Side-chain substitutions in a minibinder against a DUF3617 family protein

The target was a DUF3617 family protein from Gammaproteobacteria, possibly a single domain of it. Its site comprised several strands, their adjoining loops and a helical stretch near the C-terminus.

Target sequence: MKKLFATLTLMSCSFGLLAQETLPLQSGQLLDSNPVSKVVLQEGQSKTNVWFAVETHRVEGSSNHKLSNCTLSTDLALENGRLNLQTRQMRCISTEGEIFTDKAIQAELTASTSEICTSSGGSKCSEVTLQAGQNYVFEVRKDTNLIAEYNPSREVNRIRMEQGF

Starting sequence of the 66-residue, three-helix minibinder: MREFDIEEFQSKLAFLMIFGGRGLEEERKEIKEQVKNNPKFREIAKEFAEEFKGYSDDFFKWILED

Here is the predicted structure of the unmutated complex.
Amino acid sequence: MKKLFATLTLMSCSFGLLAQETLPLQSGQLLDSNPVSKVVLQEGQSKTNVWFAVETHRVEGSSNHKLSNCTLSTDLALENGRLNLQTRQMRCISTEGEIFTDKAIQAELTASTSEICTSSGGSKCSEVTLQAGQNYVFEVRKDTNLIAEYNPSREVNRIRMEQGF
Amino acid sequence: MREFDIEEFQSKLAFLMIFGGRGLEEERKEIKEQVKNNPKFREIAKEFAEEFKGYSDDFFKWILED
């Protein structure tokens, strides 16, 4: 009896200690986003660390309905009339206040270069613009597990609850 | 200082700039302390405040106060 109890207790502790929570994002899921500030990129220019505010509440049928809001960092380049956009880090807060990250999320902007083009030279786009507050959709291209990270505010509250305050 | 540490600081700064509401008070305090104690992080915070002027200006004002 005590051996079984100790085993169950250890499994519970191990599960809690070993279970770094993850939140999945499935390939094909759409992410509604808007850039934090207006971005204007001319032919031959690049810009690193372009930030989007992402709303994951609109991802239907996903277990990641726990995700509240995310930031998504991107690197942009306009080359030969085509926008090259690479997604990098995604950081989300869950509806329960947990923080989840992926440092190299693979997602693609669904808008074509022509849809965001604001100036052309001949047949090629020479300038693209991303408007602050305008919705742009990303599609997740690879199954991803966002990893829980340390959250000091949650830890402080957990300690207070354990101490009865 | 490693580029890895700078990238992580920028990511947390952007996250708090965008979602700095309830439930993240200790994270905001941590960022303010990092800005106070690290000249490079302070420089980055100033660059963010200028780039995103008009967005979360009160947050940037607060973390840049001594």

All structures and outcomes were computed, and none was measured. Each round modified the best design so far, termed the parent, which was replaced only when outranked. Substituted residues belong to the binder, and the partners they contact belong to the target.

1. Asp5Ser, Ser11Asp and Leu24Phe were introduced together. Asp5 had no stable contact, Ser11 hydrogen-bonded to Gln89 and Arg91, and Leu24 rested against Ile93. The variant ranked far worse. It could not be placed reliably on the target, leaving the individual effects unresolved.

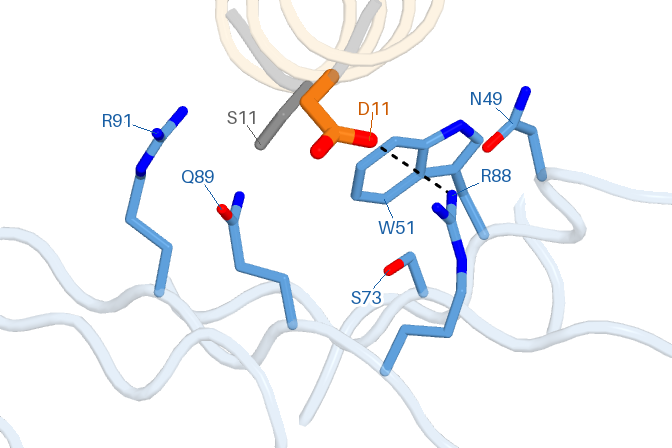
Ser11Asp near target Trp51, Gln89 and Arg91, with the old side chain gray, the new one orange and target residues blue. The close-ups each come from a single predicted structure, whose polar contacts are dashed; a bond that most other predictions lack is treated as absent in the text.

2. Gln10Arg, Phe19His and Gly23Phe were combined. Gln10 had grazed Asn49 and Trp51, Phe19 had lain against Asn69, Cys70 and Thr71, and Gly23 had scarcely reached Ser153. The set was predicted to be beneficial and became the parent. Arg10 remained peripheral, His19 hydrogen-bonded to Thr71 and the Cys70 backbone, and Phe23 contacted Ile93, Gly97, Asn157 and Met161. Both polar pairing and added burial may have helped, although neither was isolated here.

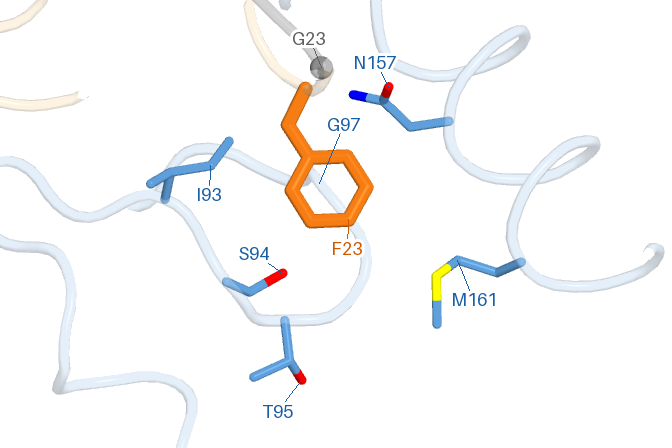
Gly23Phe with target Ile93, Gly97, Asn157 and Met161.

3. Phe15Met replaced a ring in helix 1 that lay against Arg91, Cys92, Ile93 and Ile99. The change was predicted to be neutral and was not adopted. Methionine retained these partners except Cys92, suggesting that a flexible hydrophobic chain could substitute for the ring.

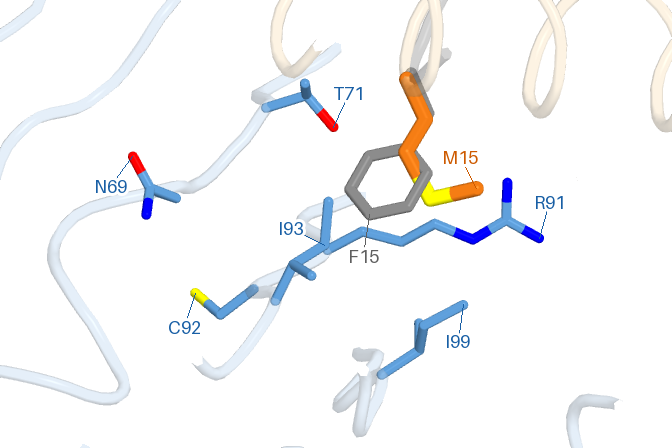
Phe15Met with target Arg91, Cys92, Ile93 and Ile99.

4. Glu7Trp, Glu27Ala and Phe48Val were tested jointly. Glu7 had hydrogen-bonded to Asn49, Glu27 had done so to Asn151 and Ser153, and Phe48 had touched Trp51. The combination was predicted to diminish binding greatly. Trp7 lay against Gln89, Ala27 hardly reached Ser153, and Val48 made no lasting contact. Lost polar bonds and lost packing were both plausible causes.

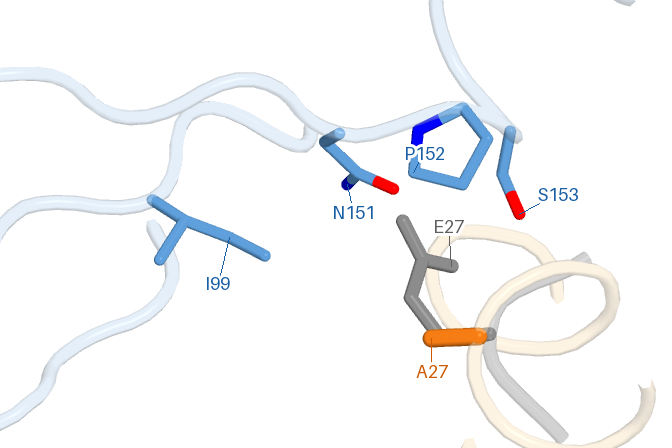
Glu27Ala with target Ile99, Asn151, Pro152 and Ser153.

5. Arg10Ala, Ala14Gly and Glu26Leu altered the first two helices. Arg10 had brushed Asn49 and Trp51, Ala14 had abutted Trp51, and Glu26 had contacted Pro152 and Ser153. This design underperformed severely in silico and yielded no dependable pose. Glycine might have loosened helix 1, but its effect could not be separated from the others.

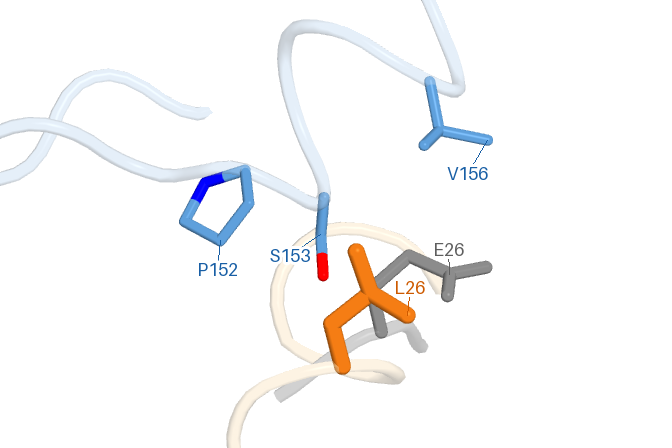
Glu26Leu with target Pro152, Ser153 and Val156.

6. Phe48Ile changed a helix 3 residue that leaned on Trp51. The ranking was essentially unchanged, and the parent was kept. Isoleucine still reached Trp51, so an aromatic ring appeared unnecessary here.

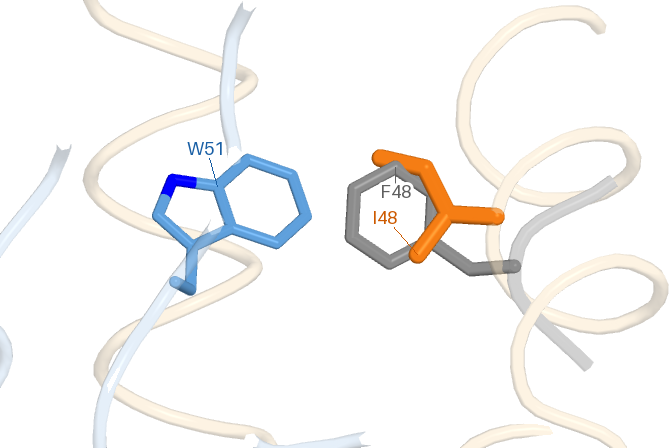
Phe48Ile beside target Trp51.

7. Lys12Leu removed a helix 1 charge that only skirted Arg91 and Glu149. It was predicted to be neutral and was not carried forward. Leucine brushed Arg91 alone, consistent with a position at the margin of the interface.

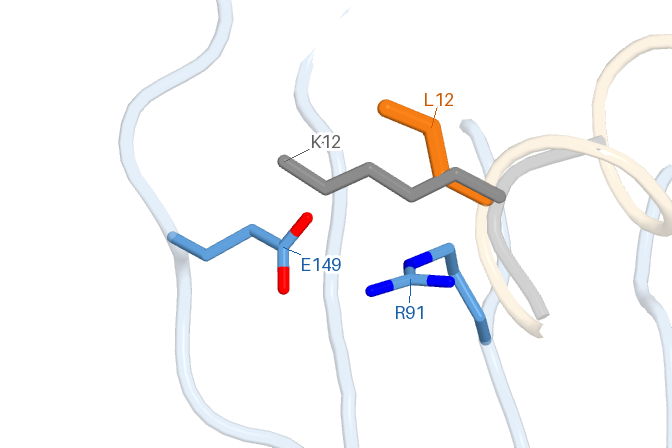
Lys12Leu near target Arg91 and Glu149.

8. Glu25Tyr replaced a helix 2 carboxylate that formed a salt bridge with Arg160. The substitution was predicted to be strongly deleterious. Tyr25 hydrogen-bonded to Ser153 through its backbone but could not supply the charge pair, and binder Glu8 and Ser11 lost their bonds to Arg91. An acid probably suited the neighboring arginine better.

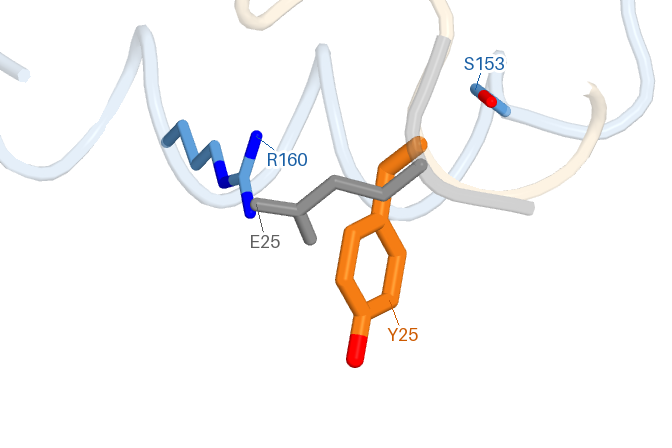
Glu25Tyr with target Ser153 and Arg160.

9. Glu7His, Ser11Gln and Leu24Phe were made together. Glu7 had bonded to Asn49, Ser11 had bonded to Gln89 and Arg91, and Leu24 had lain against Ile93 and Ile99. The result ranked far below the parent. His7 had no persistent partner, Gln11 turned to Asn49 and Trp51, and Phe24 met the same isoleucines. Weakened anchoring of helix 1 was one possible cause.

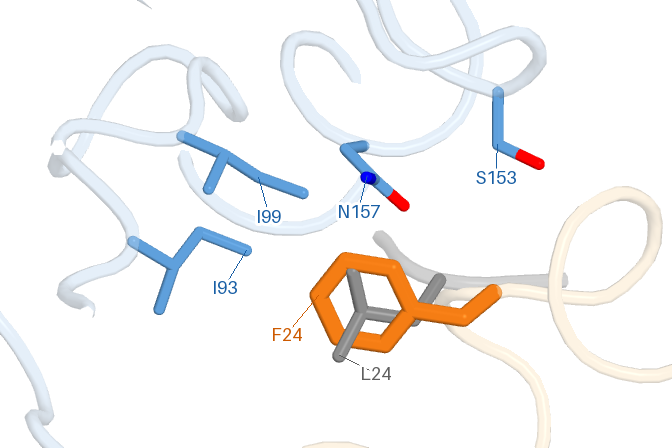
Leu24Phe with target Ile93 and Ile99.

10. Ser11Phe exchanged the hydroxyl that bonded to Gln89 and Arg91 for an aromatic ring. The variant outperformed the parent in silico and replaced it. Phe11 spread across Trp51, Thr71, Ser73, Gln89 and Arg91, while Arg91 switched its salt bridge from binder Glu8 to Glu27. Covering this strand surface was apparently worth more than the serine's hydrogen bonds.

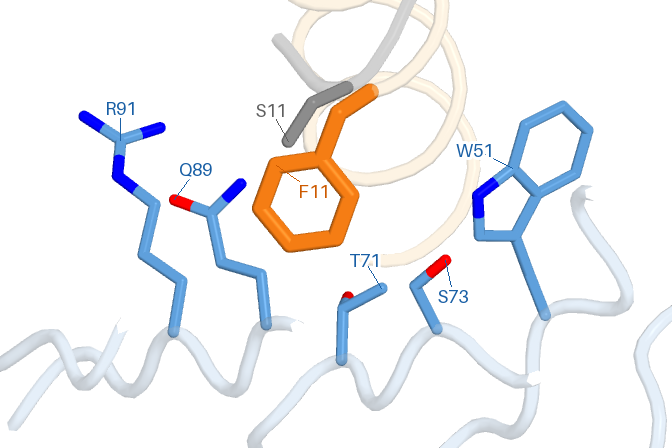
Ser11Phe with target Trp51, Thr71, Ser73, Gln89 and Arg91.

11. Leu24Phe was tested alone, at the loop position touching Ile93 and Ile99. It was predicted to diminish binding sharply. Phe24 retained only Ile93, and binder Glu27 lost its salt bridge with Arg91. The larger, rigid ring probably fitted poorly, which may also have contributed in rounds 1 and 9.

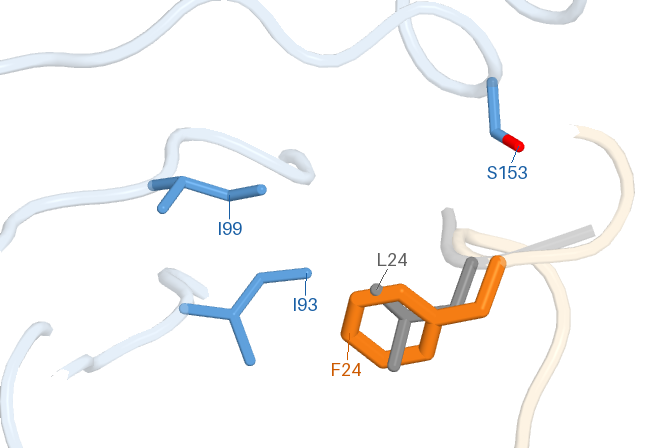
Leu24Phe with target Ile93, Ile99 and Ser153.

12. Phe23Ser removed a loop ring that now lay along Thr95, Glu96 and Gly97, with backbone hydrogen bonds to Asn151 and Ser153. The variant ranked worse. Serine kept only the bond to Asn151, suggesting that bulk was needed to reach the target loop.

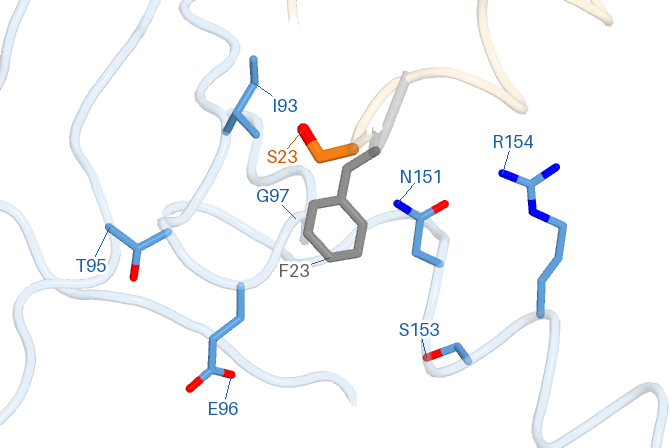
Phe23Ser with target Thr95, Glu96, Gly97, Asn151 and Ser153.

13. Phe15Pro altered the helix 1 residue covering Arg91, Cys92 and Ile93. It was predicted to be highly deleterious. Proline reached only Arg91, and neighboring binder contacts with Trp51, Thr71 and Lys103 disappeared. Unlike methionine, proline lacks a backbone amide hydrogen, and it probably distorted the helix as well as covering less surface.

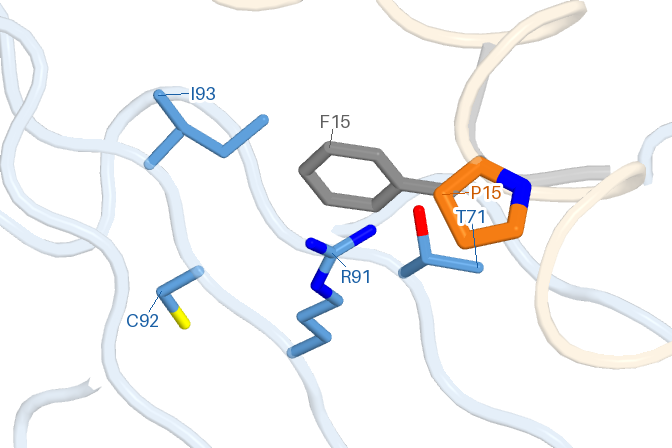
Phe15Pro with target Thr71, Arg91, Cys92 and Ile93.

14. Glu7Leu replaced the helix 1 acid that hydrogen-bonded to Asn49. The design underperformed by a wide margin in silico, and no reliable complex emerged. Tryptophan and histidine here had also accompanied large declines, suggesting a preference for glutamate. The hydrogen bond alone did not explain this, since it had vanished without penalty in rounds 3 and 6.

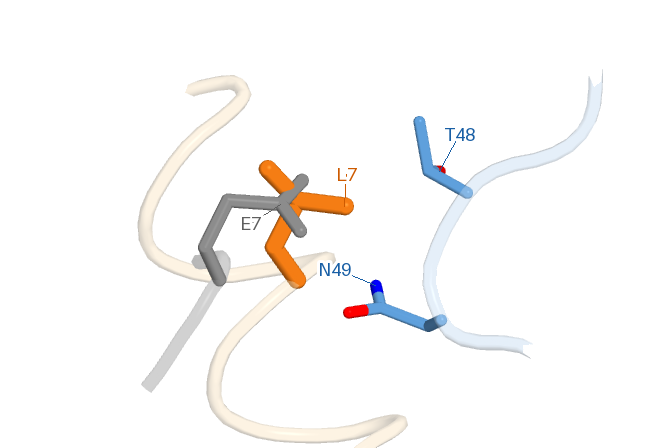
Glu7Leu near target Thr48 and Asn49.

15. Tyr55Ile changed a loop residue beyond helix 3 that rested on Val36. It was predicted to boost binding and was carried forward. Ile55 kept the same partner, while binder Glu27 came close to the like-charged Glu149. A compact aliphatic group may have matched the valine better, although the contacts gave no clear explanation.

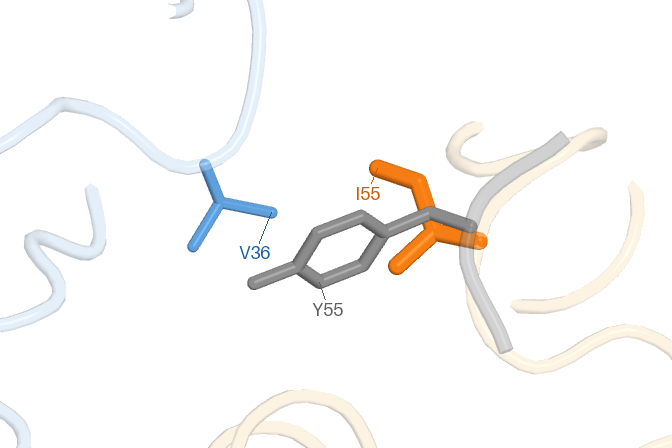
Tyr55Ile beside target Val36.

16. His19Phe and Phe23Gly, both reversions, were combined with Phe52Tyr. His19 had bonded to Cys70 and Thr71, Phe23 had spanned Thr95 to Gly97, Arg154 and Asn157, and Phe52 had touched Val36, Ser37 and Trp51. The variant ranked far worse. Phe19 packed without hydrogen bonding, Gly23 made only glancing contacts, and Tyr52 kept the same partners. Binder Glu25 and Glu27 also lost their salt bridges. In light of round 12, removing the ring at position 23 probably contributed.

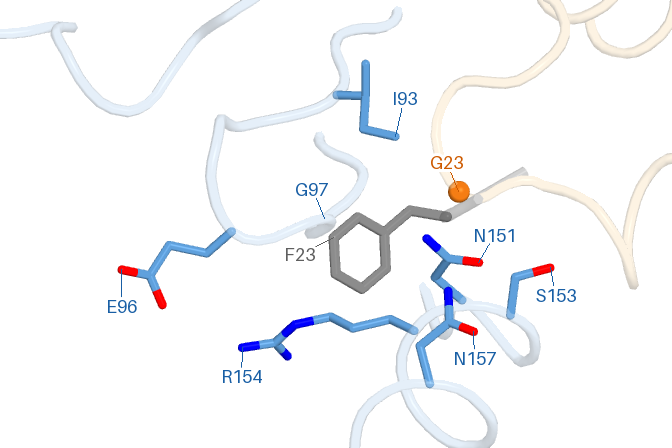
Phe23Gly with target Glu96, Gly97, Arg154 and Asn157.

17. Arg22Tyr replaced a loop residue lying against Asn157. The change was predicted to be deleterious. Tyr22 kept that contact and added a backbone hydrogen bond, but binder Phe23 lost Asn157 and Phe15 lost Thr71. The ring may have displaced its neighbors, though the cause remained uncertain.

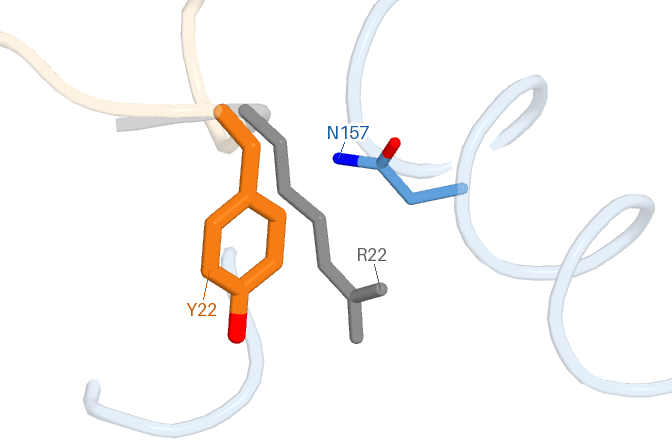
Arg22Tyr beside target Asn157.

18. Phe11Met, His19Tyr and Arg22Pro were introduced together. Phe11 had covered the patch around Trp51, His19 had bonded to Cys70 and Thr71, and Arg22 had touched Asn157. The design underperformed in silico. Met11 kept the patch except Ser73, Tyr19 met Asn69 and Ile93 without hydrogen bonding, and Pro22 only grazed Ser153. Any of these losses could have mattered.

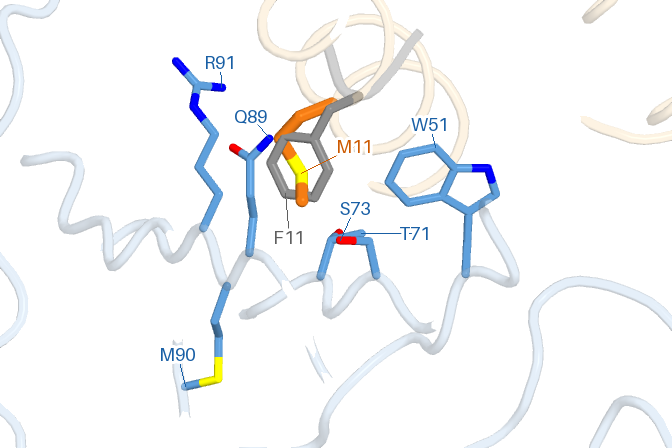
Phe11Met with target Trp51, Thr71, Ser73, Gln89 and Arg91.

19. Glu26Arg reversed the charge of a helix 2 residue that contacted Pro152, Ser153 and Val156. It was predicted to diminish binding markedly. Arg26 touched only Pro152, and binder Glu25 lost its salt bridge with Arg160. Glutamate probably seated better against this arginine-bearing target helix, consistent with the decline that accompanied leucine in round 5.

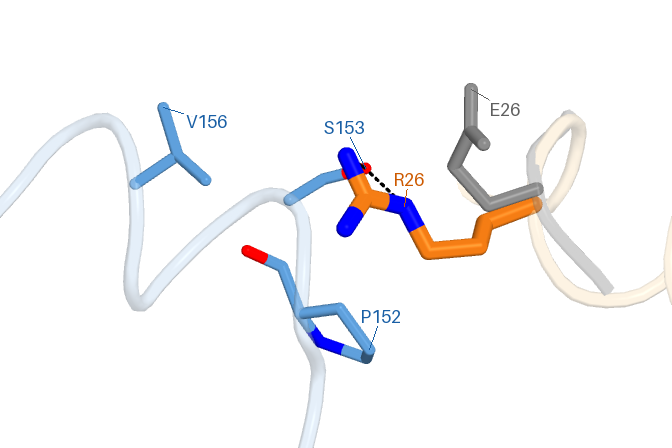
Glu26Arg with target Pro152, Ser153 and Val156.

The best design was that of round 15, carrying Gln10Arg, Ser11Phe, Phe19His, Gly23Phe and Tyr55Ile. It ranked far better than the starting design, and its interface was predicted with confidence.

Final sequence: MREFDIEEFRFKLAFLMIHGGRFLEEERKEIKEQVKNNPKFREIAKEFAEEFKGISDDFFKWILED

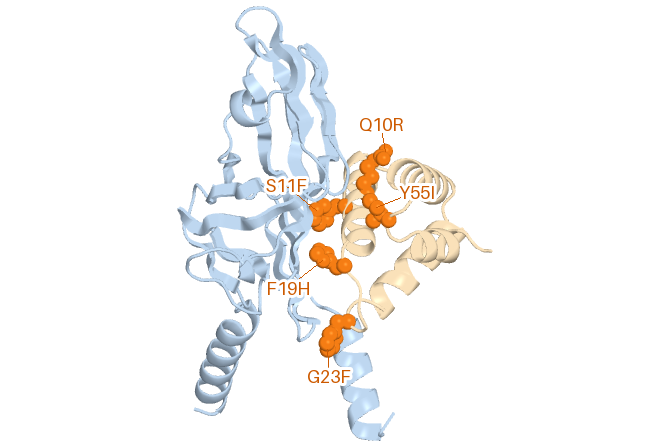
The final complex, with the target pale blue, the binder pale orange and side chains that differ from the start as orange spheres.

Overall, the predictions favored hydrophobic coverage of the target's strands: phenylalanine at binder position 11 over Trp51, Thr71 and Arg91, and phenylalanine or methionine at 15 beside Ile93. In the following loop they favored phenylalanine at 23 against target Thr95 to Gly97, leucine at 24 and arginine at 22. Histidine at 19 offered hydrogen bonds to target Cys70 and Thr71, although it was never tested alone. Isoleucine was preferred to tyrosine at 55, beside target Val36, while positions 12 and 48 tolerated the aliphatic replacements leucine and isoleucine, respectively.

The predictions also favored glutamate at binder positions 7, 25 and 26, facing target Asn49, Arg160 and the Pro152 to Val156 stretch, and less certainly at 27, opposite Arg91. They argued against proline at 15, a small residue at 23, aromatic rings at 22, 24 or 25, leucine at 7 and a positive charge at 26.